Q: The target is an acyl dehydratase from a Myxococcia bacterium, possibly just one domain of it, and the binder is a nanobody. What is this protein, and where does the nanobody sit?
Target sequence: MDGPRRGRTHDGRGDETDPARSKRRRRVSDVLNALAEEPELWHLEDYVEALAEGRRLEGGRYVVTEEEILEFGRRFDPQPMHTDPEAAKEGAFGGLVAPGCLTFAIRNALYNQLPVRPALYAGLGLEEMLLPNPVRPGYVLSLRVEVIEARRSKSRPTTGVVQTRQAVLNEDGKTVLTMDAKMIVRARTEE
Starting nanobody: QVQLVESGGGLVQPGGSLRLSCAASGFTVSKYNMAWFRQAPGKEREGVSWLANKFGWKTYVDSVKDRFTISRHNANNTVYLQMNMLKPEDTAIYYCAASKSPRLSFKAEKYDYWGQGTQVTVSS

Modelled complex:
Amino acid sequence: MDGPRRGRTHDGRGDETDPARSKRRRRVSDVLNALAEEPELWHLEDYVEALAEGRRLEGGRYVVTEEEILEFGRRFDPQPMHTDPEAAKEGAFGGLVAPGCLTFAIRNALYNQLPVRPALYAGLGLEEMLLPNPVRPGYVLSLRVEVIEARRSKSRPTTGVVQTRQAVLNEDGKTVLTMDAKMIVRARTEE
Amino acid sequence: QVQLVESGGGLVQPGGSLRLSCAASGFTVSKYNMAWFRQAPGKEREGVSWLANKFGWKTYVDSVKDRFTISRHNANNTVYLQMNMLKPEDTAIYYCAASKSPRLSFKAEKYDYWGQGTQVTVSS
């Protein structure tokens, strides 16, 4: 089970980018209850419901900085287009761009911002990762997750197979990464 | 004392738009998971959209995605549902709901606080 409940927010501004303050007229316990949120643990049945309803989860926020592109590029993909802003201006993308592996790492960061987590039995893998558009310094990225398969295992009916389709988008709605992910998720025992 | 008050319903022609408002008092909307539900005549109450209290996570039922937008405005402690390209099938009483629980669901029993509802009628 993931860690204890906790949370933070405040009033008067946007959503998750406004961490946590307000003038308080309420009990501290009311605030802590509201702020003690943790991701909901989803079992197979929750994914089946989401699939049947055609639900698409959208959200998350990650600001891409030039500094992290340079640091990650130097360490993991030291091509000039990822490590040298001046040389990158001469390249195919016309400026510094994130390594594809950094875009995938950012997808993981966004995925951990999801309000849900699977009751995971096993990960089965990722499929067909595509990088349709580059990621540039200053982009603000978000994640979309859609359940495309959720079915109970016949051979192990305490689990099921879940497949999601995921996309990372910039703030103009352009897709910078797509992939499918497949996992085995535990069912609730009352079934 | 927690209260949710919906407004903005009405009669609209197919293809039209409405914006529903859910004004909250007694709590801060940014601290709670918020949702819109609807109930058409003779049907069960169904979830339309929810908005998580963190990181702007939201979802929509398939029949309204790309037409409806849920949002939150902290300055006036209000959640909105912008409804575009309305269809006769969208005719229902629309309810705002809030949950103290961290659980995000389209199941009505998971929500602790409810508004009185506002009627939306899409007439052809």

A: Acyl dehydratases remove water from acyl-chain substrates. The site on this one mixes three characters. Leu57, Leu114, Pro115 and Leu143 make a greasy patch, Arg55 and Arg56 add positive charge, and several glutamates, including Glu37, Glu40, Glu58 and Glu146, add negative charge. Structures and outcomes alike are computed: the labels say how good an interface looks to a model, and no experiment stands behind them.

Q: What does the starting nanobody do there?

A: CDR2 does much of the work. Its Trp57 lies across the greasy patch, with Trp50 on Leu57 and Pro115. CDR3 brings Arg103 to the target's Glu40 and Phe106 to Arg55. In the framework, Asp66 pairs with Arg56 and Lys65 with Glu146. Residues are numbered straight along each chain, not by an antibody scheme. Each step changes the parent, the best design so far, and a change is kept only if it scores above it.

Q: The first step pairs Lys54→Pro in CDR2 with Phe106→Leu in CDR3. Lys54 only grazes the target's Glu37, while Phe106 lies against Arg55. What happens?

A: The pair scores below the parent, and neither new residue settles into a reliable position. Proline has no positive charge to offer acidic Glu37, which may contribute, but the two changes can't be separated here.

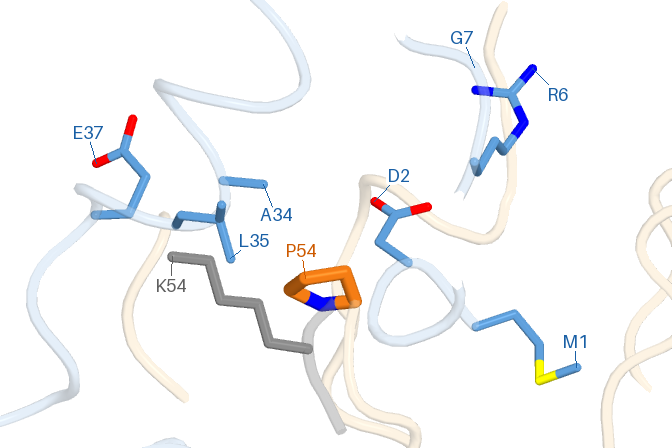
Lys54→Pro, with the old side chain in gray, the new one in orange and target residues Met1, Asp2, Arg6, Gly7, Ala34, Leu35 and Glu37 in blue. Only one of the repeated predictions is pictured each time, with dashes for its possible hydrogen bonds; some don't hold up in repeat predictions, and the text doesn't count them.

Q: What about Phe55→His with Phe106→His? Phe55, in CDR2, rests on the target's Gln113 and pairs backbone to backbone with Gly60.

A: This scores far below the parent. The model places neither histidine with confidence. Histidine is smaller and more polar than phenylalanine, so it is probably a weaker packing partner, though the step doesn't show which position matters more.

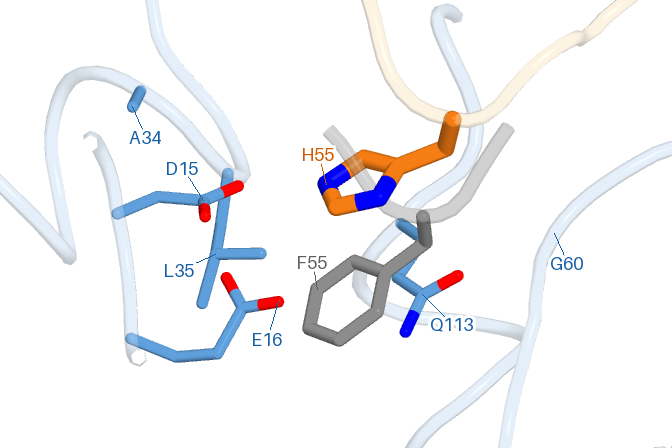
Phe55→His beside target residues Asp15, Glu16, Ala34, Leu35, Gly60 and Gln113.

Q: Next is Phe55→Tyr/Gly56→Arg. Gly56 is the neighbouring CDR2 residue, lightly touching the target's Glu58 and Gly59.

A: It scores level with the parent, so the parent stays. Tyr55 keeps both the contact with Gln113 and the backbone pairing with Gly60, plausibly because it is still a large aromatic. Arg56 touches no more than glycine did. The pose shifts, and two contacts go elsewhere: Asn53 with Glu37, and Thr59 against Leu57.

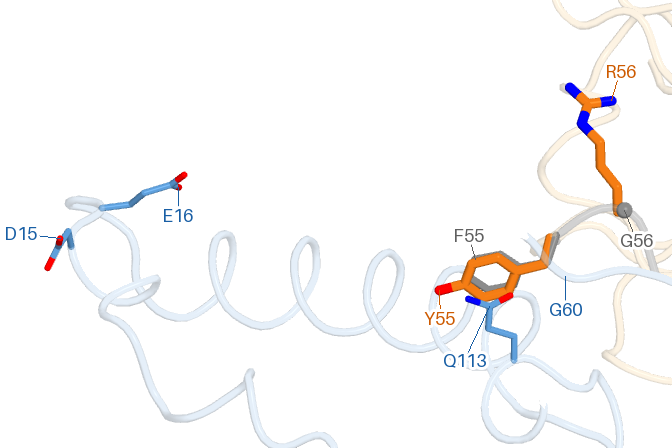
Phe55→Tyr/Gly56→Arg near target residues Asp15, Glu16, Gly60 and Gln113.

Q: Now Trp57→Val alone. Trp57 covers target residues from Leu57 to Gly60 and from Gln113 to Pro115, plus Leu143, and its side chain hydrogen-bonds to the backbone of Gln113.

A: The variant scores far below the parent, with no dependable placement for Val57. Valine is greasy but much smaller, and its side chain can't hydrogen-bond, so it likely can't replace what tryptophan does.

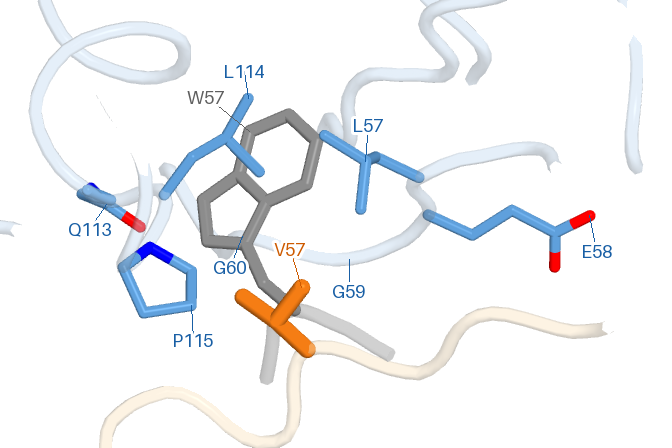
Trp57→Val over target residues Leu57, Glu58, Gly59, Gly60, Gln113, Leu114 and Pro115.

Q: Lys54→Gly tests the CDR2 lysine by itself. How does it do?

A: It scores below the parent, and the model is unsure where Gly54 sits. As with proline, the positive charge near Glu37 is gone, a reasonable explanation even though lysine's contact there is slight.

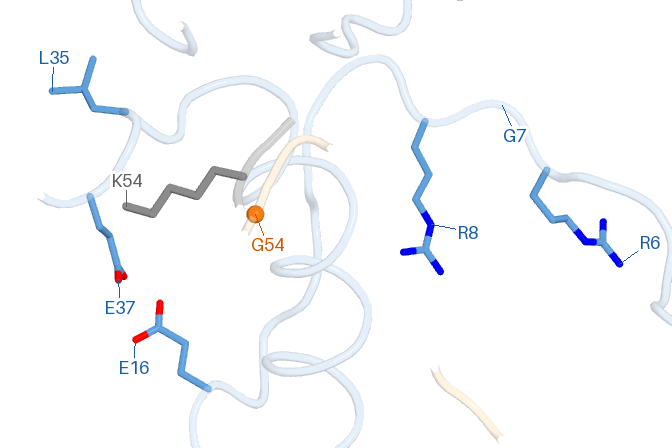
Lys54→Gly near target residues Arg6, Gly7, Arg8, Glu16, Leu35 and Glu37.

Q: Trp57→Arg/Pro102→Arg puts two positive charges in. Pro102, in CDR3, leans on the target's Glu37.

A: The double change scores far below the parent, and neither arginine finds a trustworthy position. Arginine is long but has no aromatic ring to spread over the greasy patch. Losing Trp57 alone is already very costly, but the share due to Arg102 remains unknown.

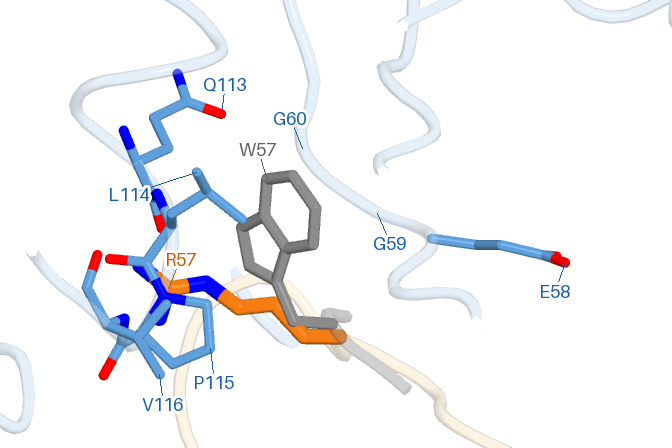
Trp57→Arg, laid onto the earlier design's pose, with target residues Glu58, Gly59, Gly60, Gln113, Leu114, Pro115 and Val116.

Q: Thr59→Phe changes a CDR2 residue that packs on the target's Leu57 while its side chain hydrogen-bonds to the backbone of Arg56. Does more grease help?

A: No, it scores far below the parent, and Phe59 has no settled placement. Phenylalanine can't make the side-chain hydrogen bond that threonine makes, which probably hurts.

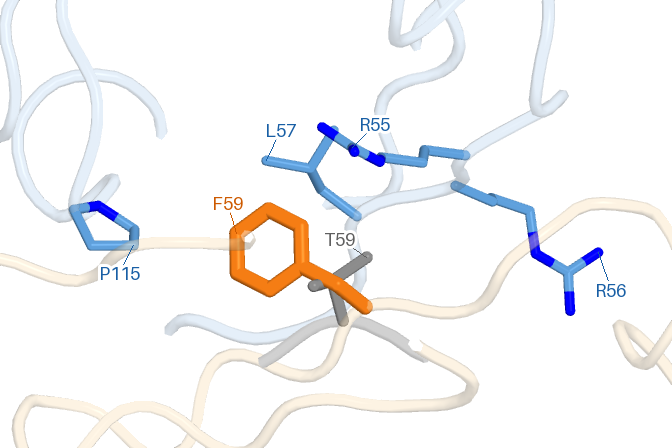
Thr59→Phe beside target residues Arg55, Arg56, Leu57 and Pro115.

Q: Gly56→Ser/Pro102→Ala makes two small changes, one in each loop. What follows?

A: The pair scores above the parent and becomes the new parent, so Ser56 and Ala102 are carried forward. Ser56 touches Glu58 and Gly59 as lightly as glycine did. Ala102 trades the packing on Glu37 for faint contacts with Ala36, Glu38, Glu40 and Pro115. Lys58 now packs on Glu58, but Asn53 loses its hydrogen bond to Glu37. These contacts don't clearly explain the gain, and neither change can claim it alone.

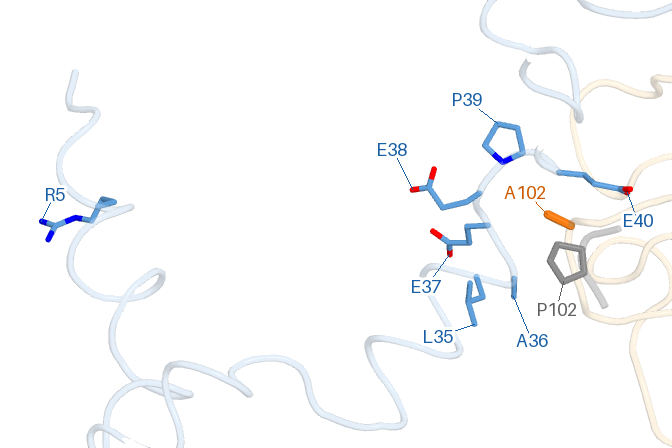
Pro102→Ala near target residues Arg5, Leu35, Ala36, Glu37, Glu38, Pro39 and Glu40.

Q: Does Trp57→Val fare differently in this new parent, where Trp57 has the same contacts as before?

A: It still scores far below the parent, again without a reliable position for valine. The lost aromatic bulk remains the likeliest reason, and Trp57 stays.

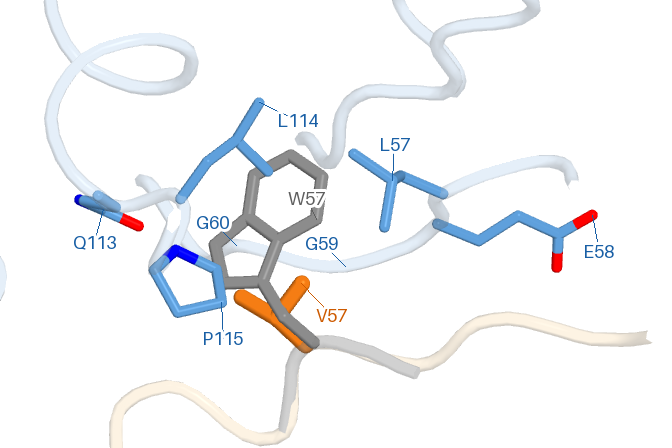
Trp57→Val in the Ser56/Ala102 background, with target residues Leu57, Glu58, Gly59, Gly60, Gln113, Leu114 and Pro115.

Q: Thr59→Asp/Ala102→Arg adds one charge of each sign. Thr59 now packs on the target's Arg55 and keeps its bond to Arg56.

A: This scores far below the parent, although the contacts look good. Asp59 keeps the hydrogen bond to Arg56 and gains a salt bridge with Arg55, while Arg102 only brushes Glu37. The contacts don't account for so large a drop, and the step doesn't say which change causes it.

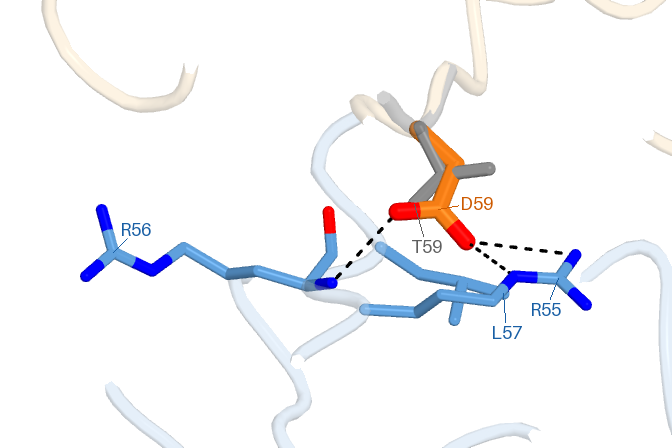
Thr59→Asp with target residues Arg55, Arg56 and Leu57.

Q: And the gentler pair, Thr59→Ser/Ala102→Gly?

A: It scores below the parent. Ser59 keeps the hydrogen bond to the backbone of Arg56 but no longer packs on Arg55, perhaps because it lacks threonine's methyl group. Gly102 touches only Glu38 and Glu40, both lightly. Lys65 regains a salt bridge with Glu146, yet that doesn't rescue the score. The two changes remain entangled.

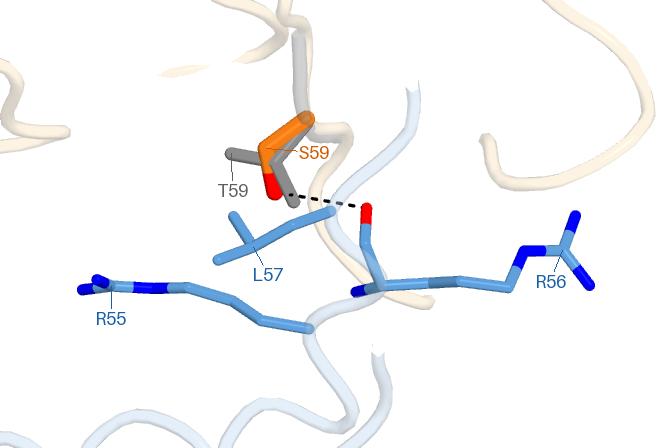
Thr59→Ser with target residues Arg55, Arg56 and Leu57.

Q: Trp57→Gln/Ser101→Leu comes next. Ser101, in CDR3, has no steady contact with the target.

A: The result is far below the parent, with both new residues poorly placed. Glutamine can hydrogen-bond but has no aromatic ring, so polarity alone seems a poor substitute for Trp57. The effect of Leu101 isn't isolated.

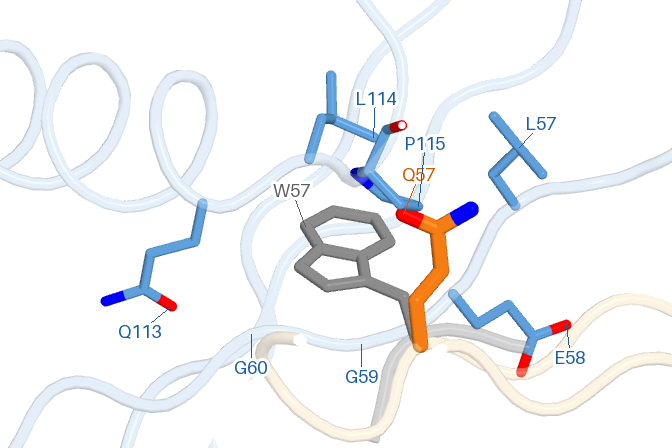
Trp57→Gln, laid onto the earlier design's pose, with target residues Leu57, Glu58, Gly59, Gly60, Gln113, Leu114 and Pro115.

Q: Phe106→Leu now stands alone. What does that show?

A: It scores below the parent, which keeps Phe106. Leu106 still packs on the target's Arg55, but the whole pose shifts. Leucine lacks the flat aromatic face that phenylalanine can lay against an arginine, which may be why it does less well.

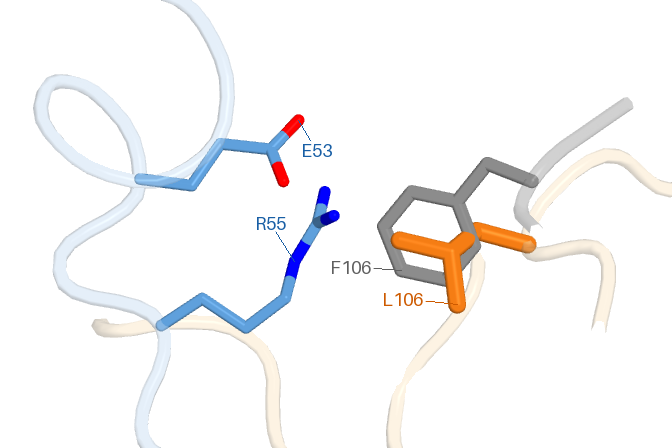
Phe106→Leu beside target residues Glu53 and Arg55.

Q: Trp57→Val/Leu104→Ser touches both loops. Leu104 packs on the target's Pro115, and its backbone hydrogen-bonds to Glu40.

A: It scores far below the parent, and neither replacement is placed with confidence. Both swaps shrink a greasy side chain at a greasy patch. Val57 alone falls about as hard, so the pair says little about Ser104 itself.

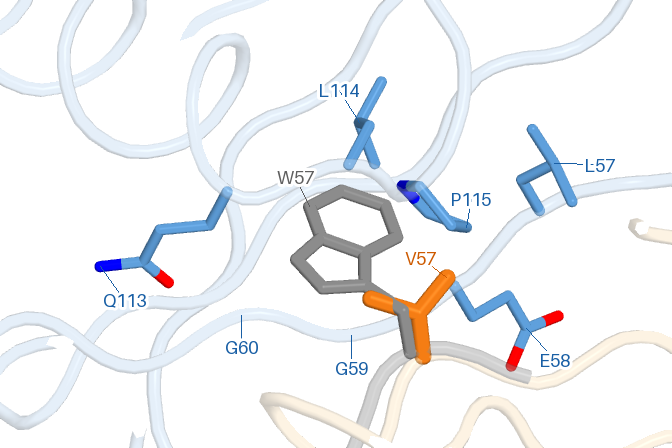
Trp57→Val, from the pair with Leu104→Ser, with target residues Leu57, Glu58, Gly59, Gly60, Gln113, Leu114 and Pro115.

Q: Trp50→Tyr changes the other CDR2 tryptophan, which packs on Leu57 and Pro115. Is it as sensitive as Trp57?

A: It isn't: the variant scores above the parent and replaces it, so Tyr50 is carried forward. Tyr50 itself has no steady contact with the target. Elsewhere, Lys110 in CDR3 gains a salt bridge with Glu40, and that pairing of opposite charges may help offset the lost packing, though the contacts don't fully explain the gain.

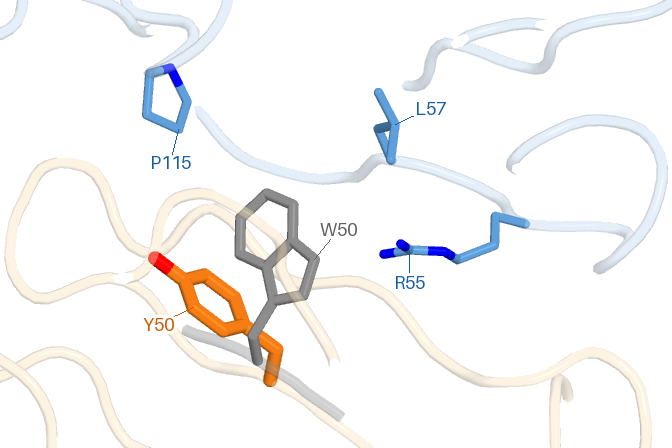
Trp50→Tyr near target residues Arg55, Leu57 and Pro115.

Q: Thr59→Tyr offers both a ring and a hydroxyl where Thr59 packs on Arg55 and Leu57. Does that combination work?

A: It scores below the parent. Tyr59 keeps the packing but loses the hydrogen bond to Arg56, possibly because its hydroxyl sits on a much larger side chain. Leu104 gains packing on Trp42, while Phe106 loses its contact with Arg55.

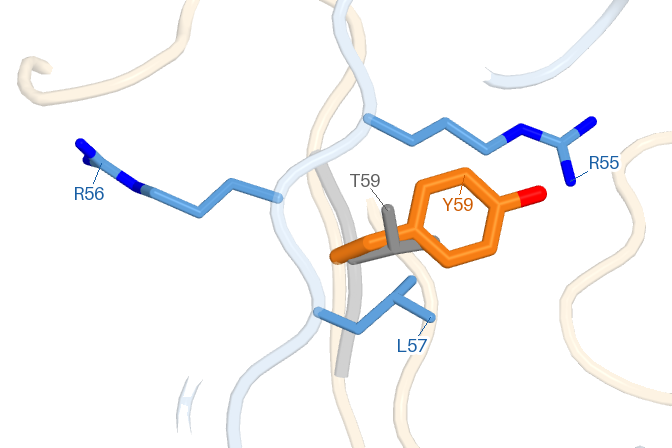
Thr59→Tyr with target residues Arg55, Arg56 and Leu57.

Q: Which design is best overall?

A: It is the parent from the Trp50→Tyr step, which carries Trp50→Tyr, Gly56→Ser and Pro102→Ala. It scores far above the starting nanobody, and the model is moderately confident in its interface.
Best design: QVQLVESGGGLVQPGGSLRLSCAASGFTVSKYNMAWFRQAPGKEREGVSYLANKFSWKTYVDSVKDRFTISRHNANNTVYLQMNMLKPEDTAIYYCAASKSARLSFKAEKYDYWGQGTQVTVSS

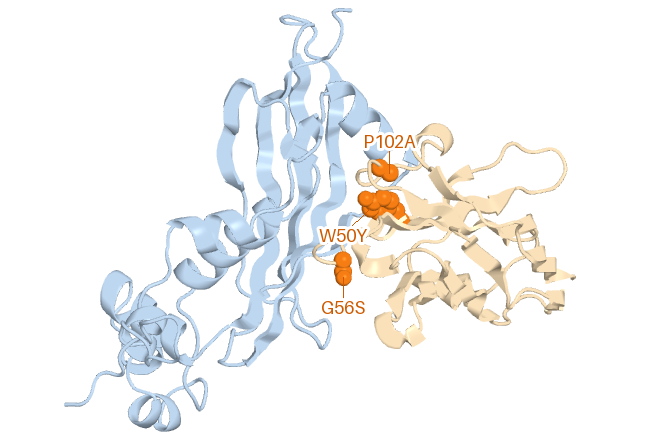
The whole complex, with the target in pale blue, the binder in pale orange and the side chains that differ from the start as orange spheres.

Q: So what does this target want from a binder?

A: The predictions favor a broad aromatic at position 57 above all. Tryptophan covers the greasy patch and bonds to Gln113, and every variant with valine, arginine or glutamine there falls far below. At 59 they favor threonine, small enough to fit and able to bond to Arg56. Phenylalanine and tyrosine do worse there, as do serine and aspartate, though those two were tested only alongside changes at 102.

Position 106 favors phenylalanine against Arg55, since leucine alone costs something. Position 55 seems to accept phenylalanine or tyrosine, while histidine does badly in a pair. Lysine suits 54, where it forms a salt bridge with Glu37 in the best design. Tyrosine beats tryptophan at 50, so more grease isn't always better. Ser56 and Ala102 help as a pair, with the credit unassigned.

Around the edges, charge should oppose charge. In the best design, Arg103, Lys107 and Lys110 face Glu37, Glu49 and Glu40, while Asp66 meets Arg56. Those positions were never varied, so their value is inferred from contacts alone. The main things to avoid are shrinking or charging position 57, giving up the bond at 59, and trusting one attractive new salt bridge to carry a design.